Q: The target is a bacterial 4-hydroxybenzoyl-CoA thioesterase, with this sequence: MKIVHHANYVRYLELARVAWMDEHDRPYRAYVAEGLHFATIRVEVDYRRSAAFDDVLEIATWMEWVRGASLRMSYAIHREGEVLAVAATEHAMVDESGRPRRIPKDRRDALATRALSRRQGA

The starting nanobody, numbered sequentially along its chain, is: QVQLVESGGGLVQPGGSLRLSCAASGFSLSNYFINWYRQVPGQGLEWVTSIFTPDYPNYADSVKGRFTVSRDNPKSTVSLQMNSLKPEDTGVYYCMALGNDDDVYEHWGQGTQVTVSS

Folding the sequences together gives this model.
């Protein structure tokens, strides 16, 4: 994913996660249609170098792990091949009322396959 | 032995307050999402609140602004502060630990009675 820098990195992480899910899982709106959402419960950012306004940033995004009711995404933010920051987010599955739910098993299994492929260098 | 024990229930007048406690033993709370449910007489279980991390509680609309959940992982306890109580809050309140891996079962306490009545 590429983005022109004009905001803090946490906003970019949300965009990158949704884009990753659209491409590699299913459209995020498919979860919403079932009354399910991923609530962000943890954000980690390790800033290594500053970015300038209007820098074009490339965000590498992958599934680190998935569990019964939550998952972890990892991110690397680049400018022309240089790592500017690394990040991770953790998300819990909730329903429309905010009640915790387990991630549907077929989705957990599919996401776990993506996490395993990443560790093997795919 | 995995166990959850609720305490702090009782009889209170409308507008009053109670503080419930849920004490865990035999497992680490840090690996669990902690929930409060209530059983209203003649109805099924109703979700009340959850706490994922100390900084991320979540509330049913019916209790938002009146109830506050907190957790103390080192002490293996979760607390539910209930303010501005209404008769509709009457019920048996259960603490439940939802496991975050595929092998973990739900763990339920025995419940504590809350009665809001004049």
């Amino acid at each position: 994913m590429k983005i022109v820098h004009h905001a803090n990195y946490v906003r970019y992480l949300e965009l990158a996660r949704v884009a990753w899910m659209d491409e590699h899982d299913r459209p995020y709106r498919a979860y919403v249609a079932e009354g399910l959402h991923f609530a962000t419960i943890r954000v980690e950012v390790d800033y290594r170098r500053s970015a300038a306004f209007d820098d074009v940033l490339e965000i590498a995004t992958w599934m680190e792990w998935v569990r019964g009711a939550s998952l972890r995404m990892s991110y690397a933010i680049h400018r022309e091949g240089e790592v500017l920051a690394v990040a991770a987010t953790e998300h819990a599955m909730v329903d429309e009322s905010g009640r915790p739910r387990r991630i549907p098993k077929d989705r957990r299994d599919a996401l776990a396959t993506r996490a395993l492929s990443r560790r093997q260098g795919a | 032995q995995v166990q959850l024990v609720e305490s702090g229930g009782g009889l209170v007048q409308p507008g009053g307050s109670l503080r419930l406690s849920c004490a865990a033993s035999g497992f680490s709370l840090s690996n669990y999402f902690i929930n409060w449910y209530r059983q209203v007489p003649g109805q099924g279980l109703e979700w009340v609140t959850s706490i994922f991390t100390p900084d991320y509680p979540n509330y049913a609309d019916s209790v938002k602004g009146r109830f506050t959940v907190s957790r103390d992982n080192p002490k293996s306890t979760v607390s539910l502060q209930m303010n501005s109580l209404k008769p509709e809050d009457t019920g048996v309140y259960y603490c439940m630990a939802l496991g975050n891996d595929d092998d973990v079962y739900e763990h339920w306490g025995q419940g504590t009675q809350v009665t809001v009545s004049s």

A: All structures and all effects of sequence changes described here are computed predictions, not measurements.

Q: The first trial is G99→N, in the nanobody's CDR3. What happens?

A: Predicted binding is about the same, so the starting design remains the template, the best design so far. The backbone of G99 hydrogen-bonds to the target's R102, whereas asparagine only grazes that residue. Losing this bond has no clear cost here.

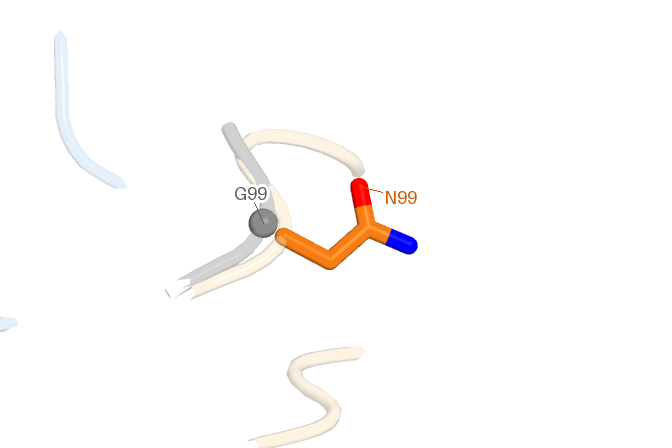
G99→N, with no target residue near enough to draw; close-ups show old side chains in gray, new ones in orange and target residues in blue. Throughout, dashed lines are the polar contacts of just the one model drawn; the text goes by what most predictions agree on, which may be fewer bonds.

Q: What about F52→R in CDR2, with N100→K and D102→M in CDR3?

A: The variant underperforms in silico and has no reliable pose. In the template, F52 rests on the target's hydrophobic I41, A92, V94 and P100, N100 hydrogen-bonds along the target's G68 to S70, and D102 forms a salt bridge with its R108. New positive charges may suit this arginine-rich site poorly, but no single mutation can be blamed.

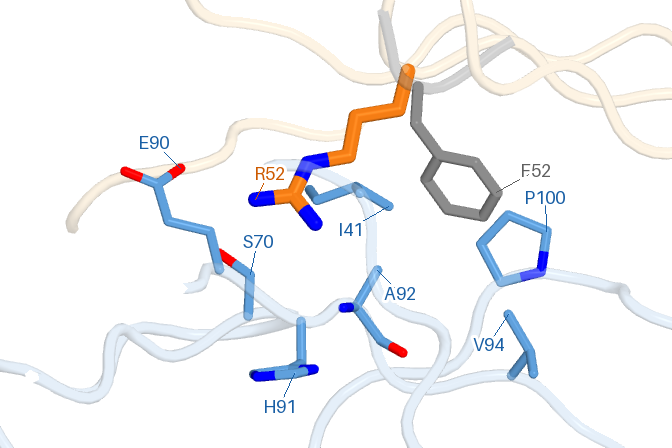
F52→R, laid onto the template's pose, near target I41, A92, V94 and P100.

Q: And D102→Y alone?

A: It performs on a par with the template in silico and is not kept. The salt bridge gives way to glancing contact with the target's R108 and D109, while the backbone of the binder's V104 gains a hydrogen bond to target R102. The bridge appears dispensable, or the new bond compensates.

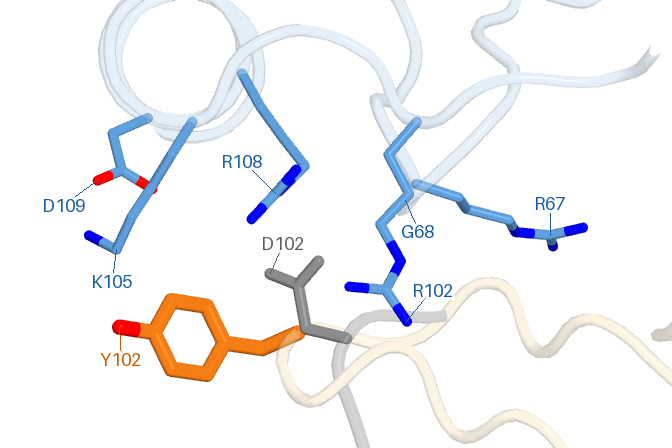
D102→Y beside target R102, R108 and D109.

Q: What does Y56→T do in CDR2?

A: It is predicted to bind better and becomes the template. Tyrosine lies against the target's A39 and I41, while threonine hydrogen-bonds to the backbone of I41. A short hydroxyl-bearing side chain can pair with exposed backbone on a strand, which may explain the gain.

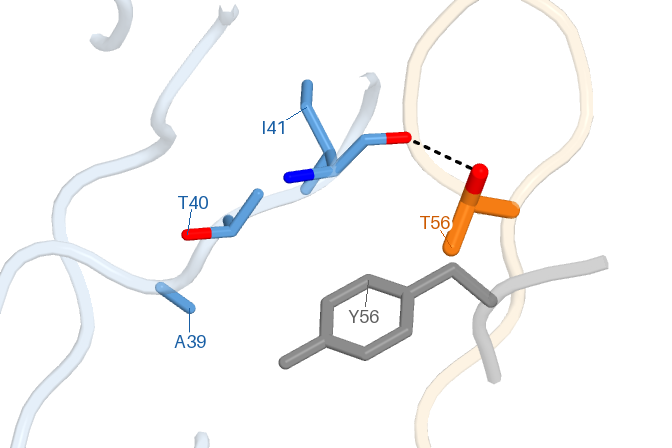
Y56→T next to target A39, T40 and I41.

Q: How does F33→W fare in CDR1?

A: Predicted binding is worse, so phenylalanine stays. F33 sits against the target's small A69 and A92. Tryptophan yields no dependable pose, and its larger ring system may simply not fit there.

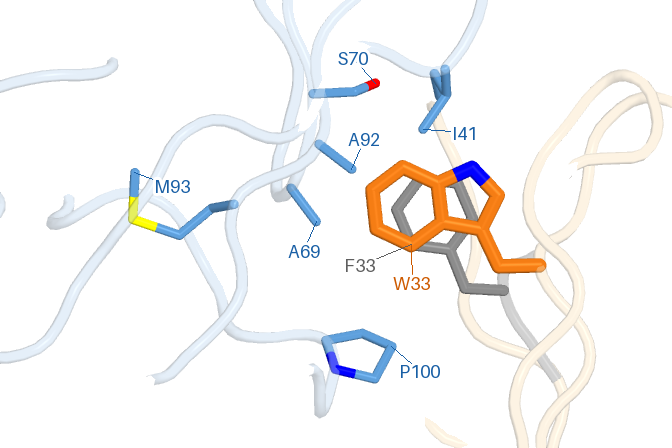
F33→W among target I41, A69, A92 and P100.

Q: Suppose F33→Y comes with L98→I and V104→Q in CDR3?

A: That combination underperforms by a wide margin in silico, and its placement is uncertain. In the template, F33 meets the target's two alanines, L98 leans on target P100, and V104 brushes target R102. A hydroxyl in a nonpolar spot or altered branching at 98 could hurt, but the effects cannot be separated.

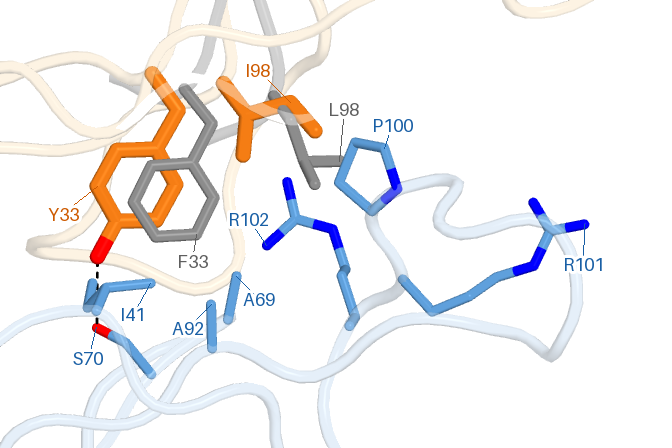
F33→Y and L98→I near target A69, A92, P100 and R102.

Q: Next come I34→M in CDR1, T56→Y and N100→D. What is the result?

A: Predicted binding hardly changes, and the template stands. Neither residue at 34 holds a steady target contact. Tyrosine at 56 trades the hydrogen bond to target I41 for packing. Aspartate, shaped much like asparagine, preserves the hydrogen bonding to the target's G68, A69 and S70. It seems tolerated, though gains and losses could be cancelling.

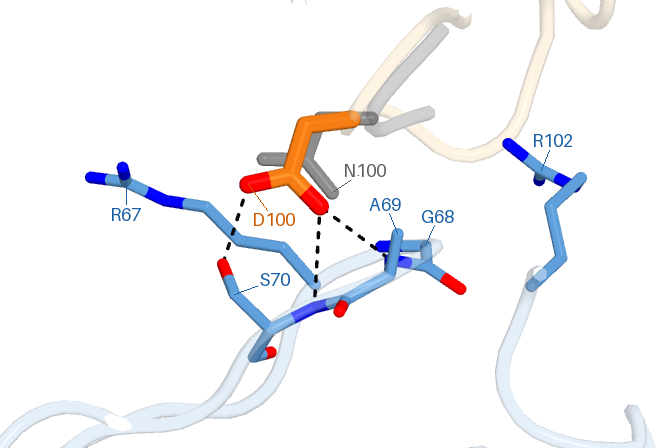
N100→D alongside target R67, G68, A69 and S70.

Q: What about P54→T in CDR2?

A: This one outperforms the template in silico and replaces it. Proline only skims the target's R42. Threonine nestles against I41 and R42 and hydrogen-bonds to the I41 backbone. Unlike proline it can donate hydrogen bonds, which plausibly helps fasten CDR2 to this strand.

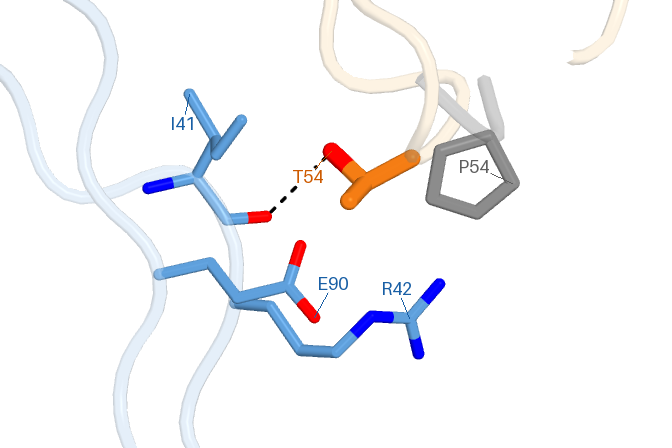
P54→T beside target I41, R42 and E90.

Q: How do F52→S, N58→D and G99→R work together?

A: They are predicted to bind far worse, with no trustworthy pose. Serine removes the ring covering the target's hydrophobic patch. The CDR2 residue N58 hydrogen-bonds to the backbone of target G98, and aspartate lacks its donor group. Arginine at 99 adds positive charge where glycine bonds to target R102. Any of these could contribute.

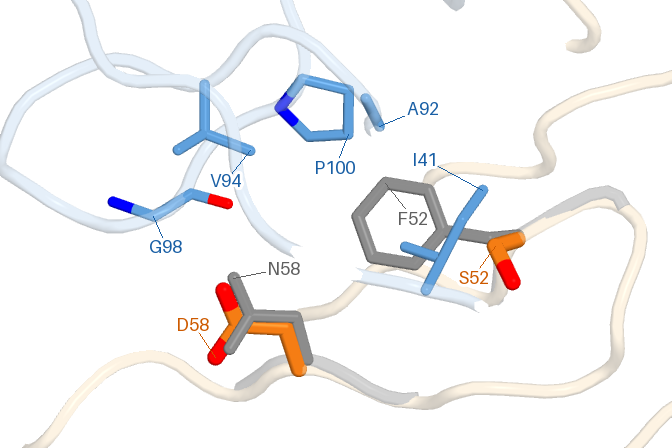
F52→S and N58→D, laid onto the template's pose, near target I41, V94, G98 and P100.

Q: And F33→L, F52→H and T54→W?

A: The variant heavily underperforms in silico and cannot be placed with confidence. It replaces both phenylalanines that lie on the target's nonpolar surface around A92, one with polar histidine, and removes the hydroxyl of T54 beside target I41. The share of each mutation is unknown.

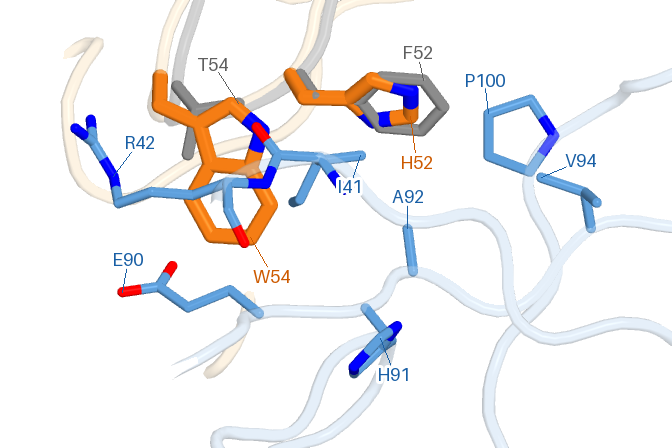
F52→H and T54→W, laid onto the template's pose, near target I41, R42, A92 and V94.

Q: What follows from T54→S, L98→H and, also in CDR3, D101→S?

A: Predicted binding is much worse. Serine at 54 keeps threonine's contacts, and residue 101 goes from grazing target R67 to a backbone hydrogen bond with target R102. However, L98 packs against the target's P100 and R102, while histidine makes only faint contacts there. That lost packing is a likely cause, though it is not isolated.

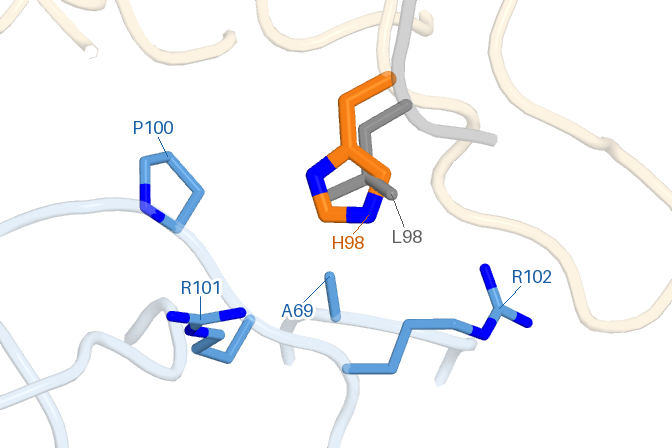
L98→H near target A69, P100, R101 and R102.

Q: What happens with S50→G in CDR2?

A: It underperforms in silico. Serine sits against the target's P100, and glycine has no side chain to hold that contact. The binder's N35 picks up contact with the proline, but apparently does not make up the difference.

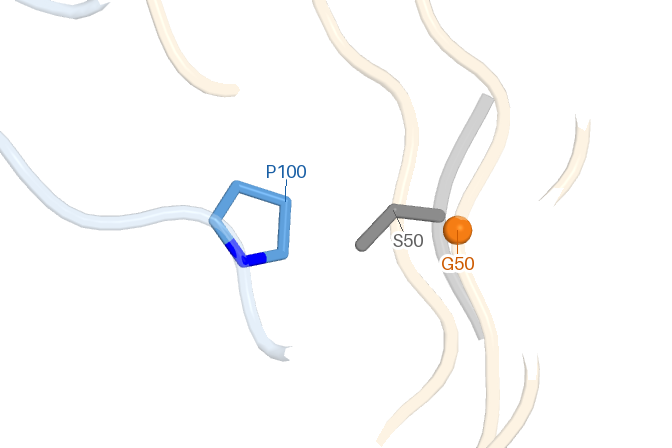
S50→G beside target P100.

Q: How about N100→W, D103→A and Y105→F, all in CDR3?

A: This set is predicted to bind worse. Tryptophan still lies against the target's R67, but asparagine's hydrogen bonds to G68, A69 and S70 disappear. The binder's position 103 has no steady contact either way, and 105 loses only a light touch on target R102, so suspicion falls mainly on position 100.

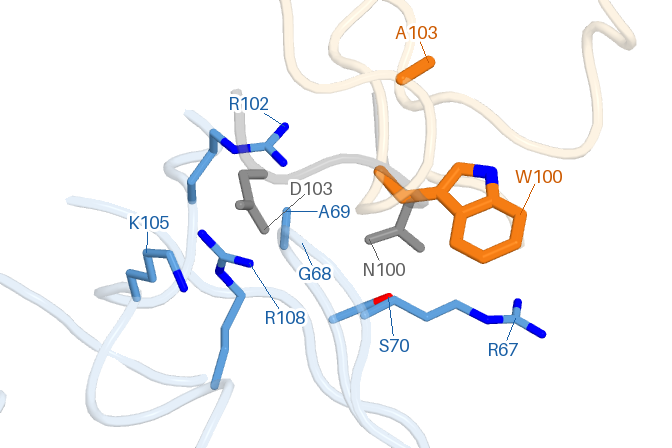
N100→W and D103→A with target R67, G68, A69, S70 and R102.

Q: What does F52→S do by itself?

A: It is predicted to bind far worse. Of the target's I41, A92, V94 and P100, serine reaches only I41. A small polar group leaves most of this hydrophobic patch uncovered, so this mutation could account for the earlier loss alongside N58→D and G99→R.

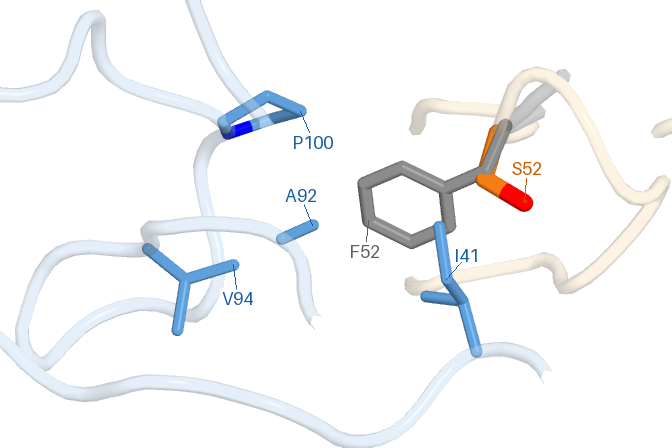
F52→S facing target I41, A92, V94 and P100.

Q: And Y105→F by itself?

A: There is little difference in silico, and tyrosine stays. Its slight contact with target R102 vanishes without evident cost. That points to the other mutations in the N100→W trial as the source of that decline.

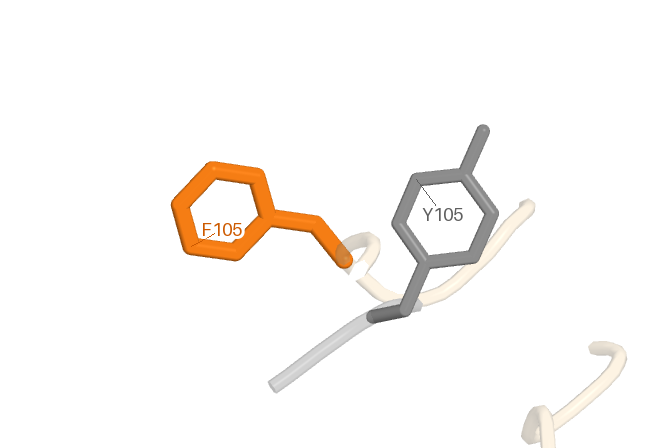
Y105→F, with no target residue close enough to draw.

Q: What comes of I34→M, L98→F and G99→A?

A: Together they outperform the template in silico, and all three are carried forward. Phenylalanine keeps leucine's packing on the target's P100 and R102 and extends it to A69 and R101. M34 has no steady target contact, and A99 gives up the backbone hydrogen bond to R102. The broader reach of the ring is a plausible explanation, but it is not tested alone.

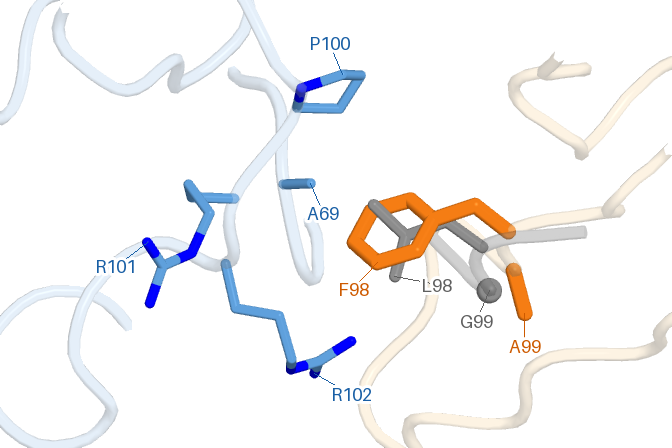
L98→F and G99→A near target A69, P100, R101 and R102.

Q: What about S50→L and T53→V in CDR2, with D101→H?

A: Predicted binding is far worse. Leucine contacts the target's R99 as well as P100, and the binder's N35 reaches P100 too. But F33 and F52 lose their packing on that proline, and the framework's Y37 loses its packing on R99. V53 skims target I41 as threonine does, and H101 gains a backbone hydrogen bond to target R102. Leucine may be wedging the surfaces apart, though the other mutations could contribute.

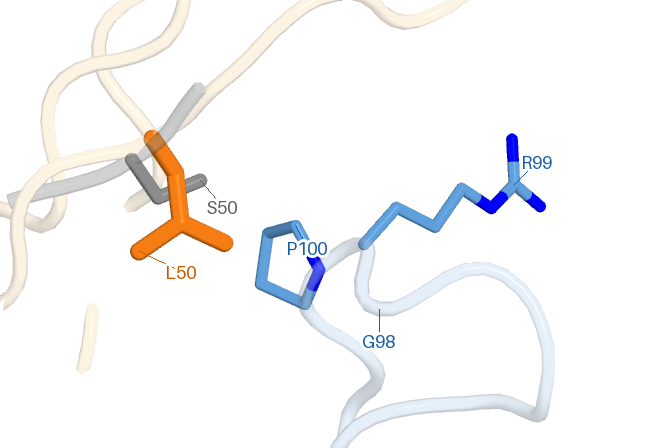
S50→L beside target G98, R99 and P100.

Q: How does T56→Y alone fare on this template?

A: It comes out roughly level in silico, so threonine stays. Tyrosine still packs against target I41 but loses the hydrogen bond to it, and the backbone bond from the binder's D102 to target R102 also goes. The contacts do not settle why threonine's earlier advantage fades; perhaps T54 now secures that strand well enough.

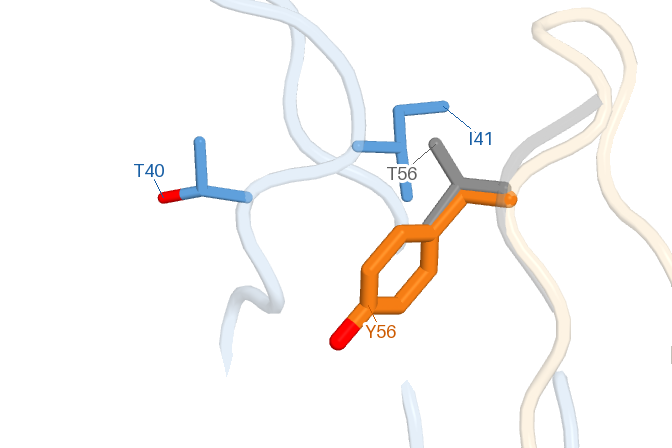
T56→Y next to target T40 and I41.

Q: And S50→D?

A: The variant is predicted to bind much worse and has no reliable pose. Serine lies against target P100, and burying a carboxylate beside that nonpolar ring is probably costly, even with the target's R99 nearby.

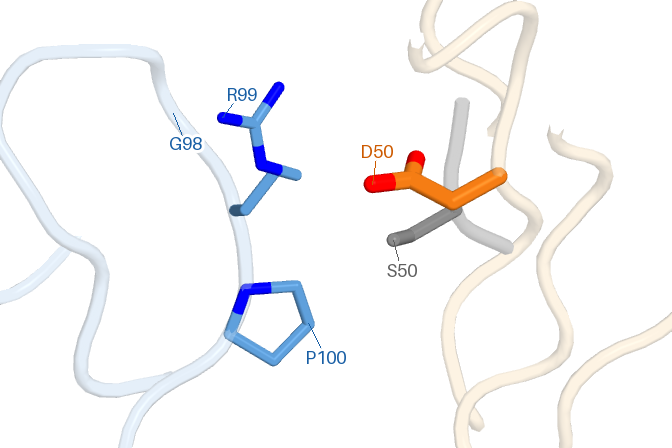
S50→D near target G98, R99 and P100.

Q: Which design is best overall?

A: The template carrying I34→M, P54→T, Y56→T, L98→F and G99→A. It far outperforms the starting design in silico, and its interface is predicted with confidence. Its sequence is: QVQLVESGGGLVQPGGSLRLSCAASGFSLSNYFMNWYRQVPGQGLEWVTSIFTTDTPNYADSVKGRFTVSRDNPKSTVSLQMNSLKPEDTGVYYCMAFANDDDVYEHWGQGTQVTVSS

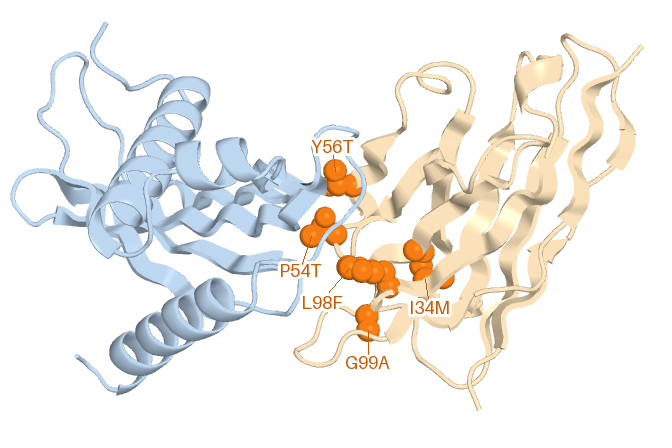
The whole final complex, with the target pale blue, the binder pale orange and side chains that differ from the start as orange spheres.

Q: What does this target want from a binder?

A: The predictions favor nonpolar cover over the target's I41, A69, A92, V94 and P100. Phenylalanine at the binder's 52 has the clearest support. Phenylalanine is also preferred to tryptophan at 33, and belongs to the improved combination at 98. The framework's Y37 and W47 lie against the target loop around R99, where N58 bonds to the backbone of G98.

Around that core, the predictions favor short polar side chains that reach the target's backbone: threonine at 54, threonine less consistently at 56, and asparagine or possibly aspartate at 100. Position 50 does best with small, neutral serine. The salt bridge from binder 102 and the hydroxyl at 105 appear dispensable.

They disfavor shrinking F52 to serine, enlarging F33, and putting glycine or aspartate at 50. With less certainty, since these come in combinations, they also argue against bulk at 50 or 100 and histidine at 98.